# Side-chain swaps in a minibinder against single-stranded DNA-binding protein

A proline sits in a loop between two strands of the target, the single-stranded DNA-binding protein from Pseudomonadota. Its nonpolar ring marks one edge of a site that extends across strands bearing both hydrophobic and charged side chains.

Target sequence: MSLNEAKLIGHVGRDPETRYLPSGDAVVNFSVATTDKWRDKTTNEQREATEWHRVTAFGKLAEIIDKHVRKGTQVYVSGKIVTRKWTDQSGVEKYSTEIKADTLQMLGGKPAGAEDGESYSRTKPADQPAPSSLAAMDDDIPF

Starting binder, a helical protein of 84 residues: SHEGLRKAEEAAREIIKYMENNGIGPDDEEGKRKLVALYERLMTELGVSKKLLREYADPFLFVAFNRTEDDMIKMMKDLYLKAQ

Modelled complex:
Amino acid sequence: MSLNEAKLIGHVGRDPETRYLPSGDAVVNFSVATTDKWRDKTTNEQREATEWHRVTAFGKLAEIIDKHVRKGTQVYVSGKIVTRKWTDQSGVEKYSTEIKADTLQMLGGKPAGAEDGESYSRTKPADQPAPSSLAAMDDDIPF
Amino acid sequence: SHEGLRKAEEAAREIIKYMENNGIGPDDEEGKRKLVALYERLMTELGVSKKLLREYADPFLFVAFNRTEDDMIKMMKDLYLKAQ
């Protein structure tokens, strides 16, 4: 018995890209940014580091992601870590690590334009930090 | 036919071997073009139209870089069957 599981809460960096296989199954790629913030003990400055995670999804989940997930959407993702290895033309070994999503849940508030049909459950105090910098747009995504 | 399915499986294996022998990774744009050209040549020889192959070129590249050899075999077989 073994366990392979990754869980992420973060923000989507680009609109997801959906493709259909000849079987009719949907597949989708997107990226999720997670940001760690801390105070530098030497300079007393606020510091942050952003990690980008490749996520893939398949089938019905991919269709849901295609319809509802956009650049900037905050998501919870749970899935399996998958690593591919290949050797480039110079003989250098390269690695690509991805999260194969098992579940995804959209977090945060409703999209713009929701006032005329909106749920009444927007009563929670908003103490969750909105990420003050979904810093990187496409230029900071390394893939 | 089952002969066509066997040849589709051989095409998938040849594609994977080509990727490995030439070190084609997801950031190699020239390598991707060569990989698509190989895919189109092999499957055209099985009677799959170029129009259909172009439609699935992006999904093909997705499978090549994100899935296993067994998934590539399945994709080539499904594509062959779809063309029948």
């Amino acid at each position: 018995m073994s366990l392979n599981e990754a869980k992420l809460i973060g923000h989507v960096g680009r609109d997801p890209e959906t493709r259909y296989l000849p079987s009719g199954d949907a597949v989708v790629n997107f990226s999720v940014a997670t940001t760690d913030k801390w105070r530098d003990k030497t300079t007393n400055e606020q510091r942050e580091a952003t990690e980008w995670h490749r996520v893939t999804a398949f089938g019905k989940l991919a269709e849901i992601i295609d319809k509802h997930v956009r650049k900037g959407t905050q998501v919870y993702v749970s899935g399996k870590i998958v690593t591919r290895k290949w050797t480039d033309q110079s003989g250098v070994e390269k690695y690509s690590t991805e999260i194969k999503a098992d579940t995804l849940q959209m977090l945060g508030g409703k999209p713009a334009g929701a006032e005329d049909g909106e749920s009444y459950s927007r009563t929670k105090p908003a103490d969750q930090p909105a990420p003050s910098s979904l810093a990187a747009m496409d230029d900071d995504i390394p893939f | 036919s089952h002969e066509g399915l066997r040849k589709a499986e051989e095409a998938a294996r040849e594609i994977i071997k080509y990727m490995e022998n030439n070190g084609i990774g997801p950031d190699d744009e020239e390598g991707k073009r060569k990989l698509v050209a190989l895919y189109e040549r092999l499957m055209t020889e099985l009677g799959v139209s170029k129009k259909l192959l172009r439609e699935y070129a992006d999904p093909f590249l997705f499978v090549a870089f994100n899935r296993t050899e067994d998934d590539m075999i399945k994709m080539m077989k499904d594509l062959y069957l779809k063309a029948q």

All structures and outcomes here come from computation, and none has been measured. Residues belong to the binder unless identified as the target's.

At the start, Y56, M75 and L79 surround that proline, target P22. F62, in helix 3, lies across target R19, V27, N29, T56 and F58, while loop residue P26 rests on target W86.

## 1. G25->M/D58->W/F62->I

The likely effect of G25->M/D58->W/F62->I is that binding gets much weaker than in the starting design. No reliable pose emerges, so the new contacts are unknown. Isoleucine may cover the target strands less well than the flat F62 ring, but added bulk near target W86 and R19 could also be responsible. The starting design is kept.

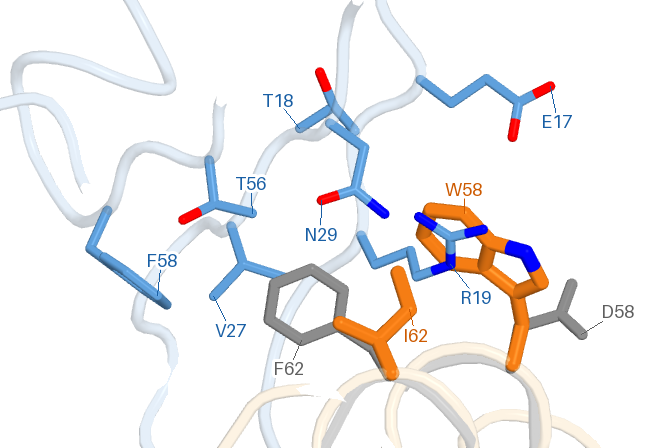
F62->I and D58->W are laid onto the earlier pose near target R19, V27 and N29, with old side chains gray, new ones orange and target residues blue. Here and below, any dashes link polar atoms that lie close in one sampled model; only those that persist from model to model count as bonds in the text.

## 2. N66->D/D71->I

In this step, N66->D/D71->I is predicted to render the binder stickier toward the target. In helix 3, N66 only brushes the site, whereas D66 rests on target T56, despite the like charge of target E98 nearby. In helix 4, D71 has no steady partner, while I71 lightly touches target L21 and V27, a nonpolar patch that plausibly suits it better.

The pose shifts: F62 reaches target E17, R67 meets target R84 and moves away from the like charge of target K100, K74 meets target L21, and P59 leaves target Y20. Neither swap can be credited alone, and both carry forward in the best design so far.

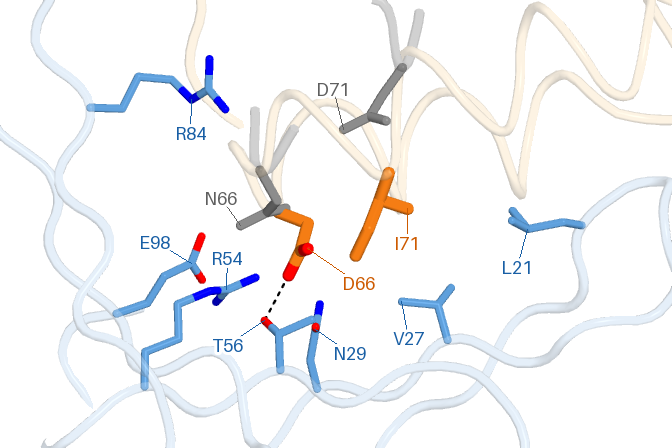
N66->D and D71->I are shown with target L21, V27, T56 and E98.

## 3. F62->D/D66->S/I71->M

For F62->D/D66->S/I71->M, the computed effect is strongly unfavorable for binding. F62 spans target E17, R19, V27 and N29 beforehand, and the variant cannot be placed with confidence. Aspartate would remove the ring and bring a negative charge near target E17, a plausible cause, though the other swaps may contribute. None is kept.

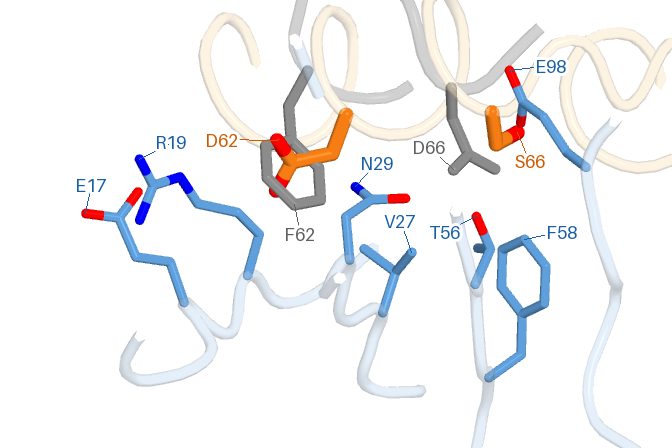
F62->D and D66->S are shown with target E17, R19, V27, T56 and E98.

## 4. G23->K/F62->W

G23->K/F62->W makes predicted binding much weaker. The model finds no dependable arrangement of the two chains. Tryptophan may fit poorly where F62 lies on the strands, or lysine may disturb the binder loop where G23 skims target W86 through Q89. The step 2 design stands.

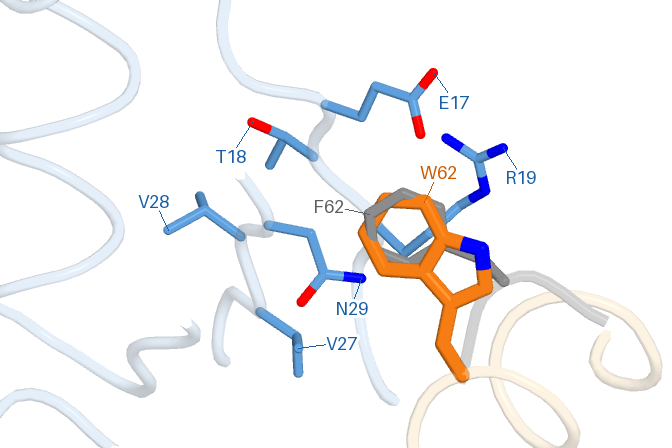
F62->W is shown with target E17, R19, V27 and N29.

## 5. D66->Y/K74->R/D78->E

The expected effect of D66->Y/K74->R/D78->E is that binding gets stronger. Y66 lies against target N29 instead of target T56, and no longer puts a negative charge beside target E98. In helix 4, R74 keeps the lysine's salt bridge to target D25 and its contact with target F58, but leaves target L21.

The longer E78 preserves the aspartate's contacts with target P22 and S23, adding packing on target L21 and a hydrogen bond to the backbone of target S23. It also approaches the like charge of target D25, and M75 slips off target P22. Charge relief at 66 and extra reach at 78 may outweigh these costs. All three swaps enter the best design so far.

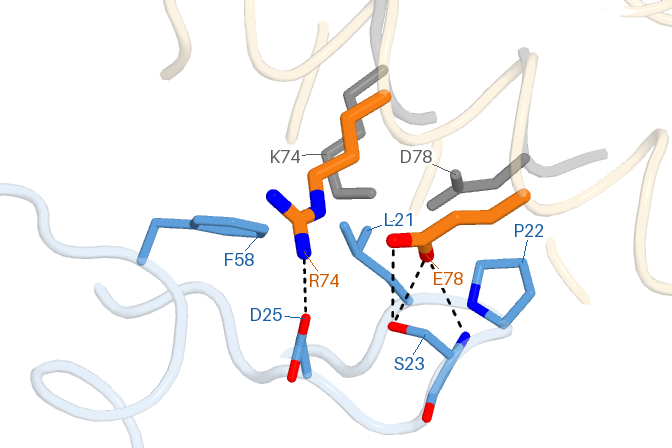
D78->E and K74->R are shown with target L21, P22, S23, D25 and F58.

## 6. Y56->V/Y66->N/T68->Y

In the model, Y56->V/Y66->N/T68->Y renders the binder far less sticky toward the target. No convincing pose remains. The swaps take one ring off target L21 and P22 and another off target N29, while adding one at a loop position that has no steady contact. Lost aromatic packing is a reasonable explanation, and the variant is dropped.

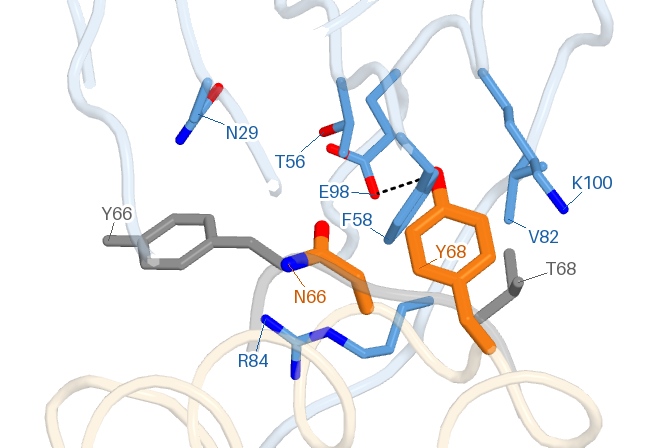
Y66->N and T68->Y are shown with target N29, V82, R84 and E98.

## 7. R74->F

For R74->F, the predicted effect is strongly unfavorable for binding. Phenylalanine touches target L21, S23 and F58, and M75 regains target P22, but the salt bridge to target D25 disappears. E78 also loses its packing on target L21 and P22 and its bond to the backbone of target S23. This lone swap suggests that nonpolar contact cannot replace a flexible, positive side chain between E78 and target D25. R74 stays.

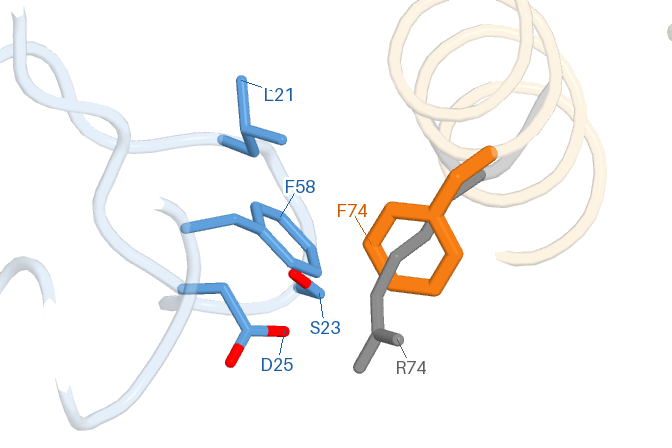
R74->F is shown with target L21, S23, D25 and F58.

## 8. F62->W/V63->F/R67->A

F62->W/V63->F/R67->A makes computed binding weaker. W62 keeps the phenylalanine's partners, adds target V28 and hydrogen-bonds to target E17. F63 covers target R19, Y20, L21 and V27, where valine makes only glancing contact, and the A67 backbone bonds to target R84.

I71 and M75 also gain contacts, while D58 loses target R19 and Y66 loses target N29. With so much gained, the contacts do not readily explain the decline. The step 5 design stands.

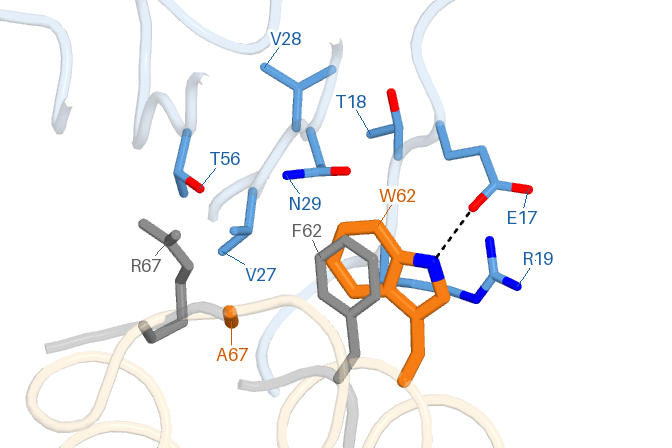
F62->W and R67->A are shown with target E17, R19, V27, V28 and N29.

## 9. Y56->Q/D70->S

The predicted effect of Y56->Q/D70->S is that binding gets much weaker. Beforehand, Y56 in helix 3 covers target L21 and P22, and D70 in helix 4 forms a salt bridge with target K100. The variant has no trustworthy pose, which could reflect losing the ring, the charge or both. Neither swap is kept.

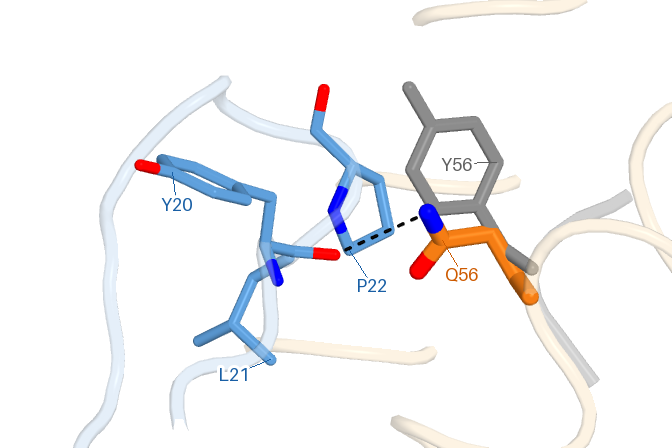
Y56->Q is shown with target Y20, L21 and P22.

## 10. P26->V/Y66->H

In this step, P26->V/Y66->H is expected to render the binder far less sticky. Its placement becomes uncertain. Proline may hold the binder loop in shape against target W86, and the smaller histidine may not reproduce the packing of Y66 on target N29. Both swaps are discarded.

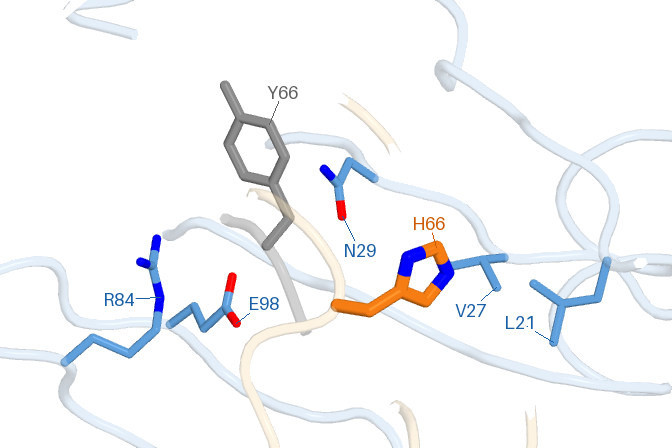
Y66->H is laid onto the earlier pose near target V27, N29 and E98.

## 11. G25->Y/P59->Y/R74->Y

For G25->Y/P59->Y/R74->Y, the modelled effect is strongly unfavorable for binding. The new contacts cannot be assigned. Tyrosine at 74 lacks the charge to pair with target D25, echoing step 7, while the other rings could crowd target W86 and R19. The best design so far is unchanged.

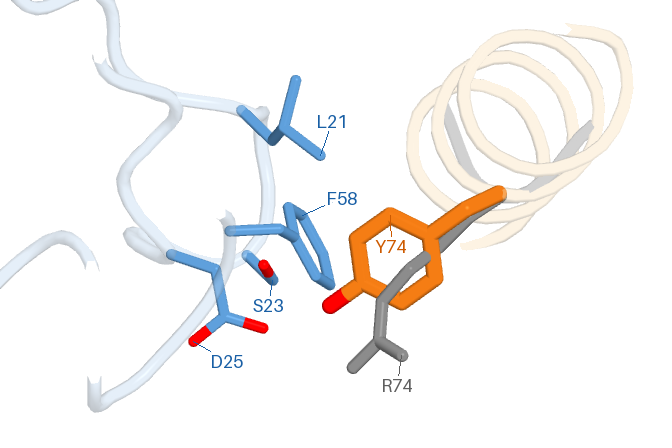
R74->Y is laid onto the earlier pose near target L21, S23, D25 and F58.

## 12. G25->Y/F62->T/F65->Q

G25->Y/F62->T/F65->Q makes predicted binding much weaker, and leaves no reliable pose. G25 and F65 only graze target W86 and R84, respectively, so shrinking the broadly engaged F62 is a natural suspect, although it is not isolated. The variant is set aside.

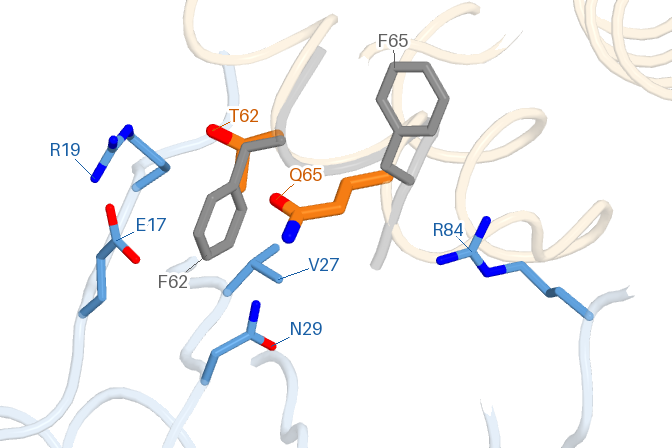
F62->T and F65->Q are laid onto the earlier pose near target R19, V27, N29 and R84.

## 13. Y66->Q/M75->V/E78->W

The expected effect of Y66->Q/M75->V/E78->W is that binding gets much weaker. The model cannot seat this variant confidently. Tryptophan is unlikely to reproduce the hydrogen bonds from E78 to target S23, and the other swaps may cost packing on target N29 and L21. None carries forward.

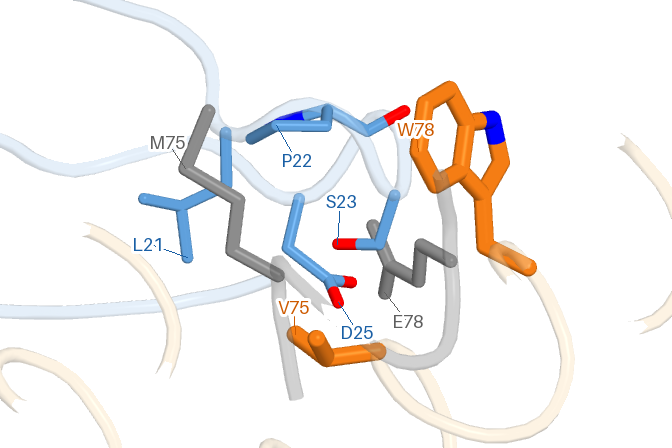
E78->W and M75->V are shown with target L21, P22, S23 and D25.

## 14. I24->L/G25->F

In the prediction, I24->L/G25->F renders the binder far less sticky toward the target. Both original residues merely brush target W86, so their contacts do not explain why no credible pose remains. The loop may need glycine's flexibility, since every variant replacing G25 fares badly, though always alongside other swaps. I24 and G25 stay.

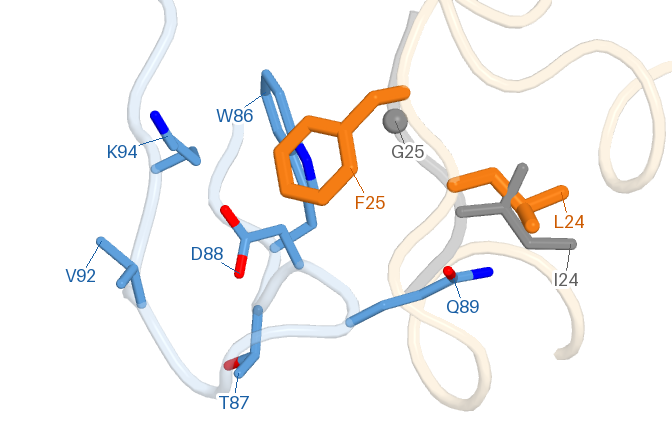
G25->F and I24->L are laid onto the earlier pose near target W86, T87, D88 and Q89.

## 15. M75->I

For M75->I, the computed effect is strongly unfavorable for binding. M75 reaches from helix 4 to target L21, and this swap alone leaves the pose unresolved. Both side chains are nonpolar, so shape probably matters: isoleucine branches near the backbone and lacks methionine's flexible reach. The valine in step 13 fits that reading, and M75 stays.

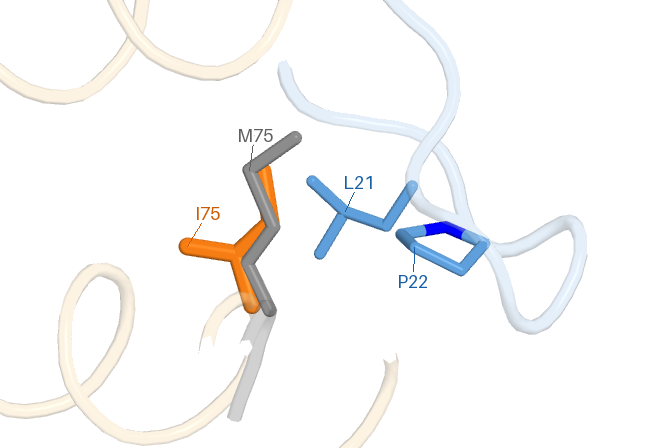
M75->I is shown with target L21 and P22.

## 16. R67->F

R67->F makes predicted binding stronger than in the step 5 design. The loop arginine only skirts target R84 and E98, whereas phenylalanine settles onto target V27, V28 and T56. A64 gains a backbone hydrogen bond to target R84, and M75 regains target P22. The ring probably helps by covering an uncharged patch of the strands, and the swap is kept.

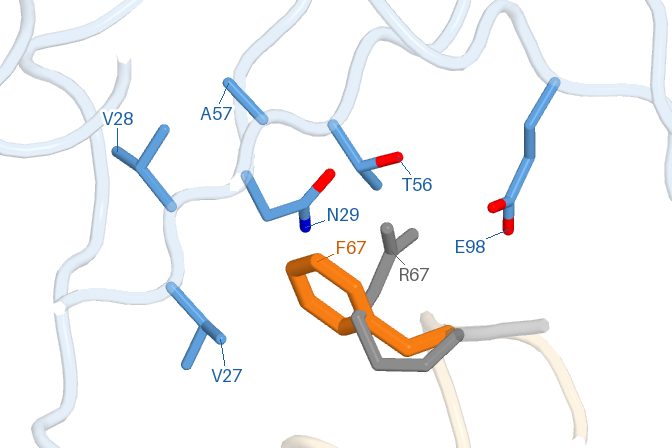
R67->F is shown with target V27, V28, N29 and T56.

## The resulting design and what the target favors

The best design overall comes from step 16. It carries N66->Y/R67->F/D71->I/K74->R/D78->E, ranks far above the start and has a confidently predicted interface.

Final sequence: SHEGLRKAEEAAREIIKYMENNGIGPDDEEGKRKLVALYERLMTELGVSKKLLREYADPFLFVAFYFTEDIMIRMMKELYLKAQ

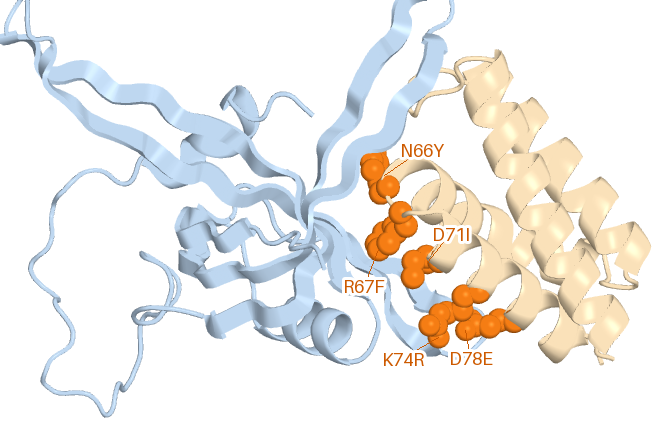
The whole final complex is shown with the target pale blue, the binder pale orange and side chains that differ from the start as orange spheres.

On the target strands, the predictions favor aromatic side chains: F62 across target E17, R19 and V27 through N29, Y66 on target N29, and F67 on target V27, V28 and T56. Of these, only F67 is supported by a lone swap. Around target L21 and P22, they favor nonpolar packing from Y56, L79 and an unbranched M75, with E78 hydrogen-bonding to target S23.

The favored design also rests I71 on target F58 and pairs acidic D58 and D70 with target R19 and K100. A long, positive side chain is preferred at 74, although in the final model R74 lies against target L21 and F58 without its earlier salt bridge.

The predictions argue most directly against an aromatic ring at 74 and branching near the backbone at 75. Less directly, because the evidence comes from combined swaps, they disfavor replacing F62, removing the Y56 ring or adding bulk at the loop glycines near target W86.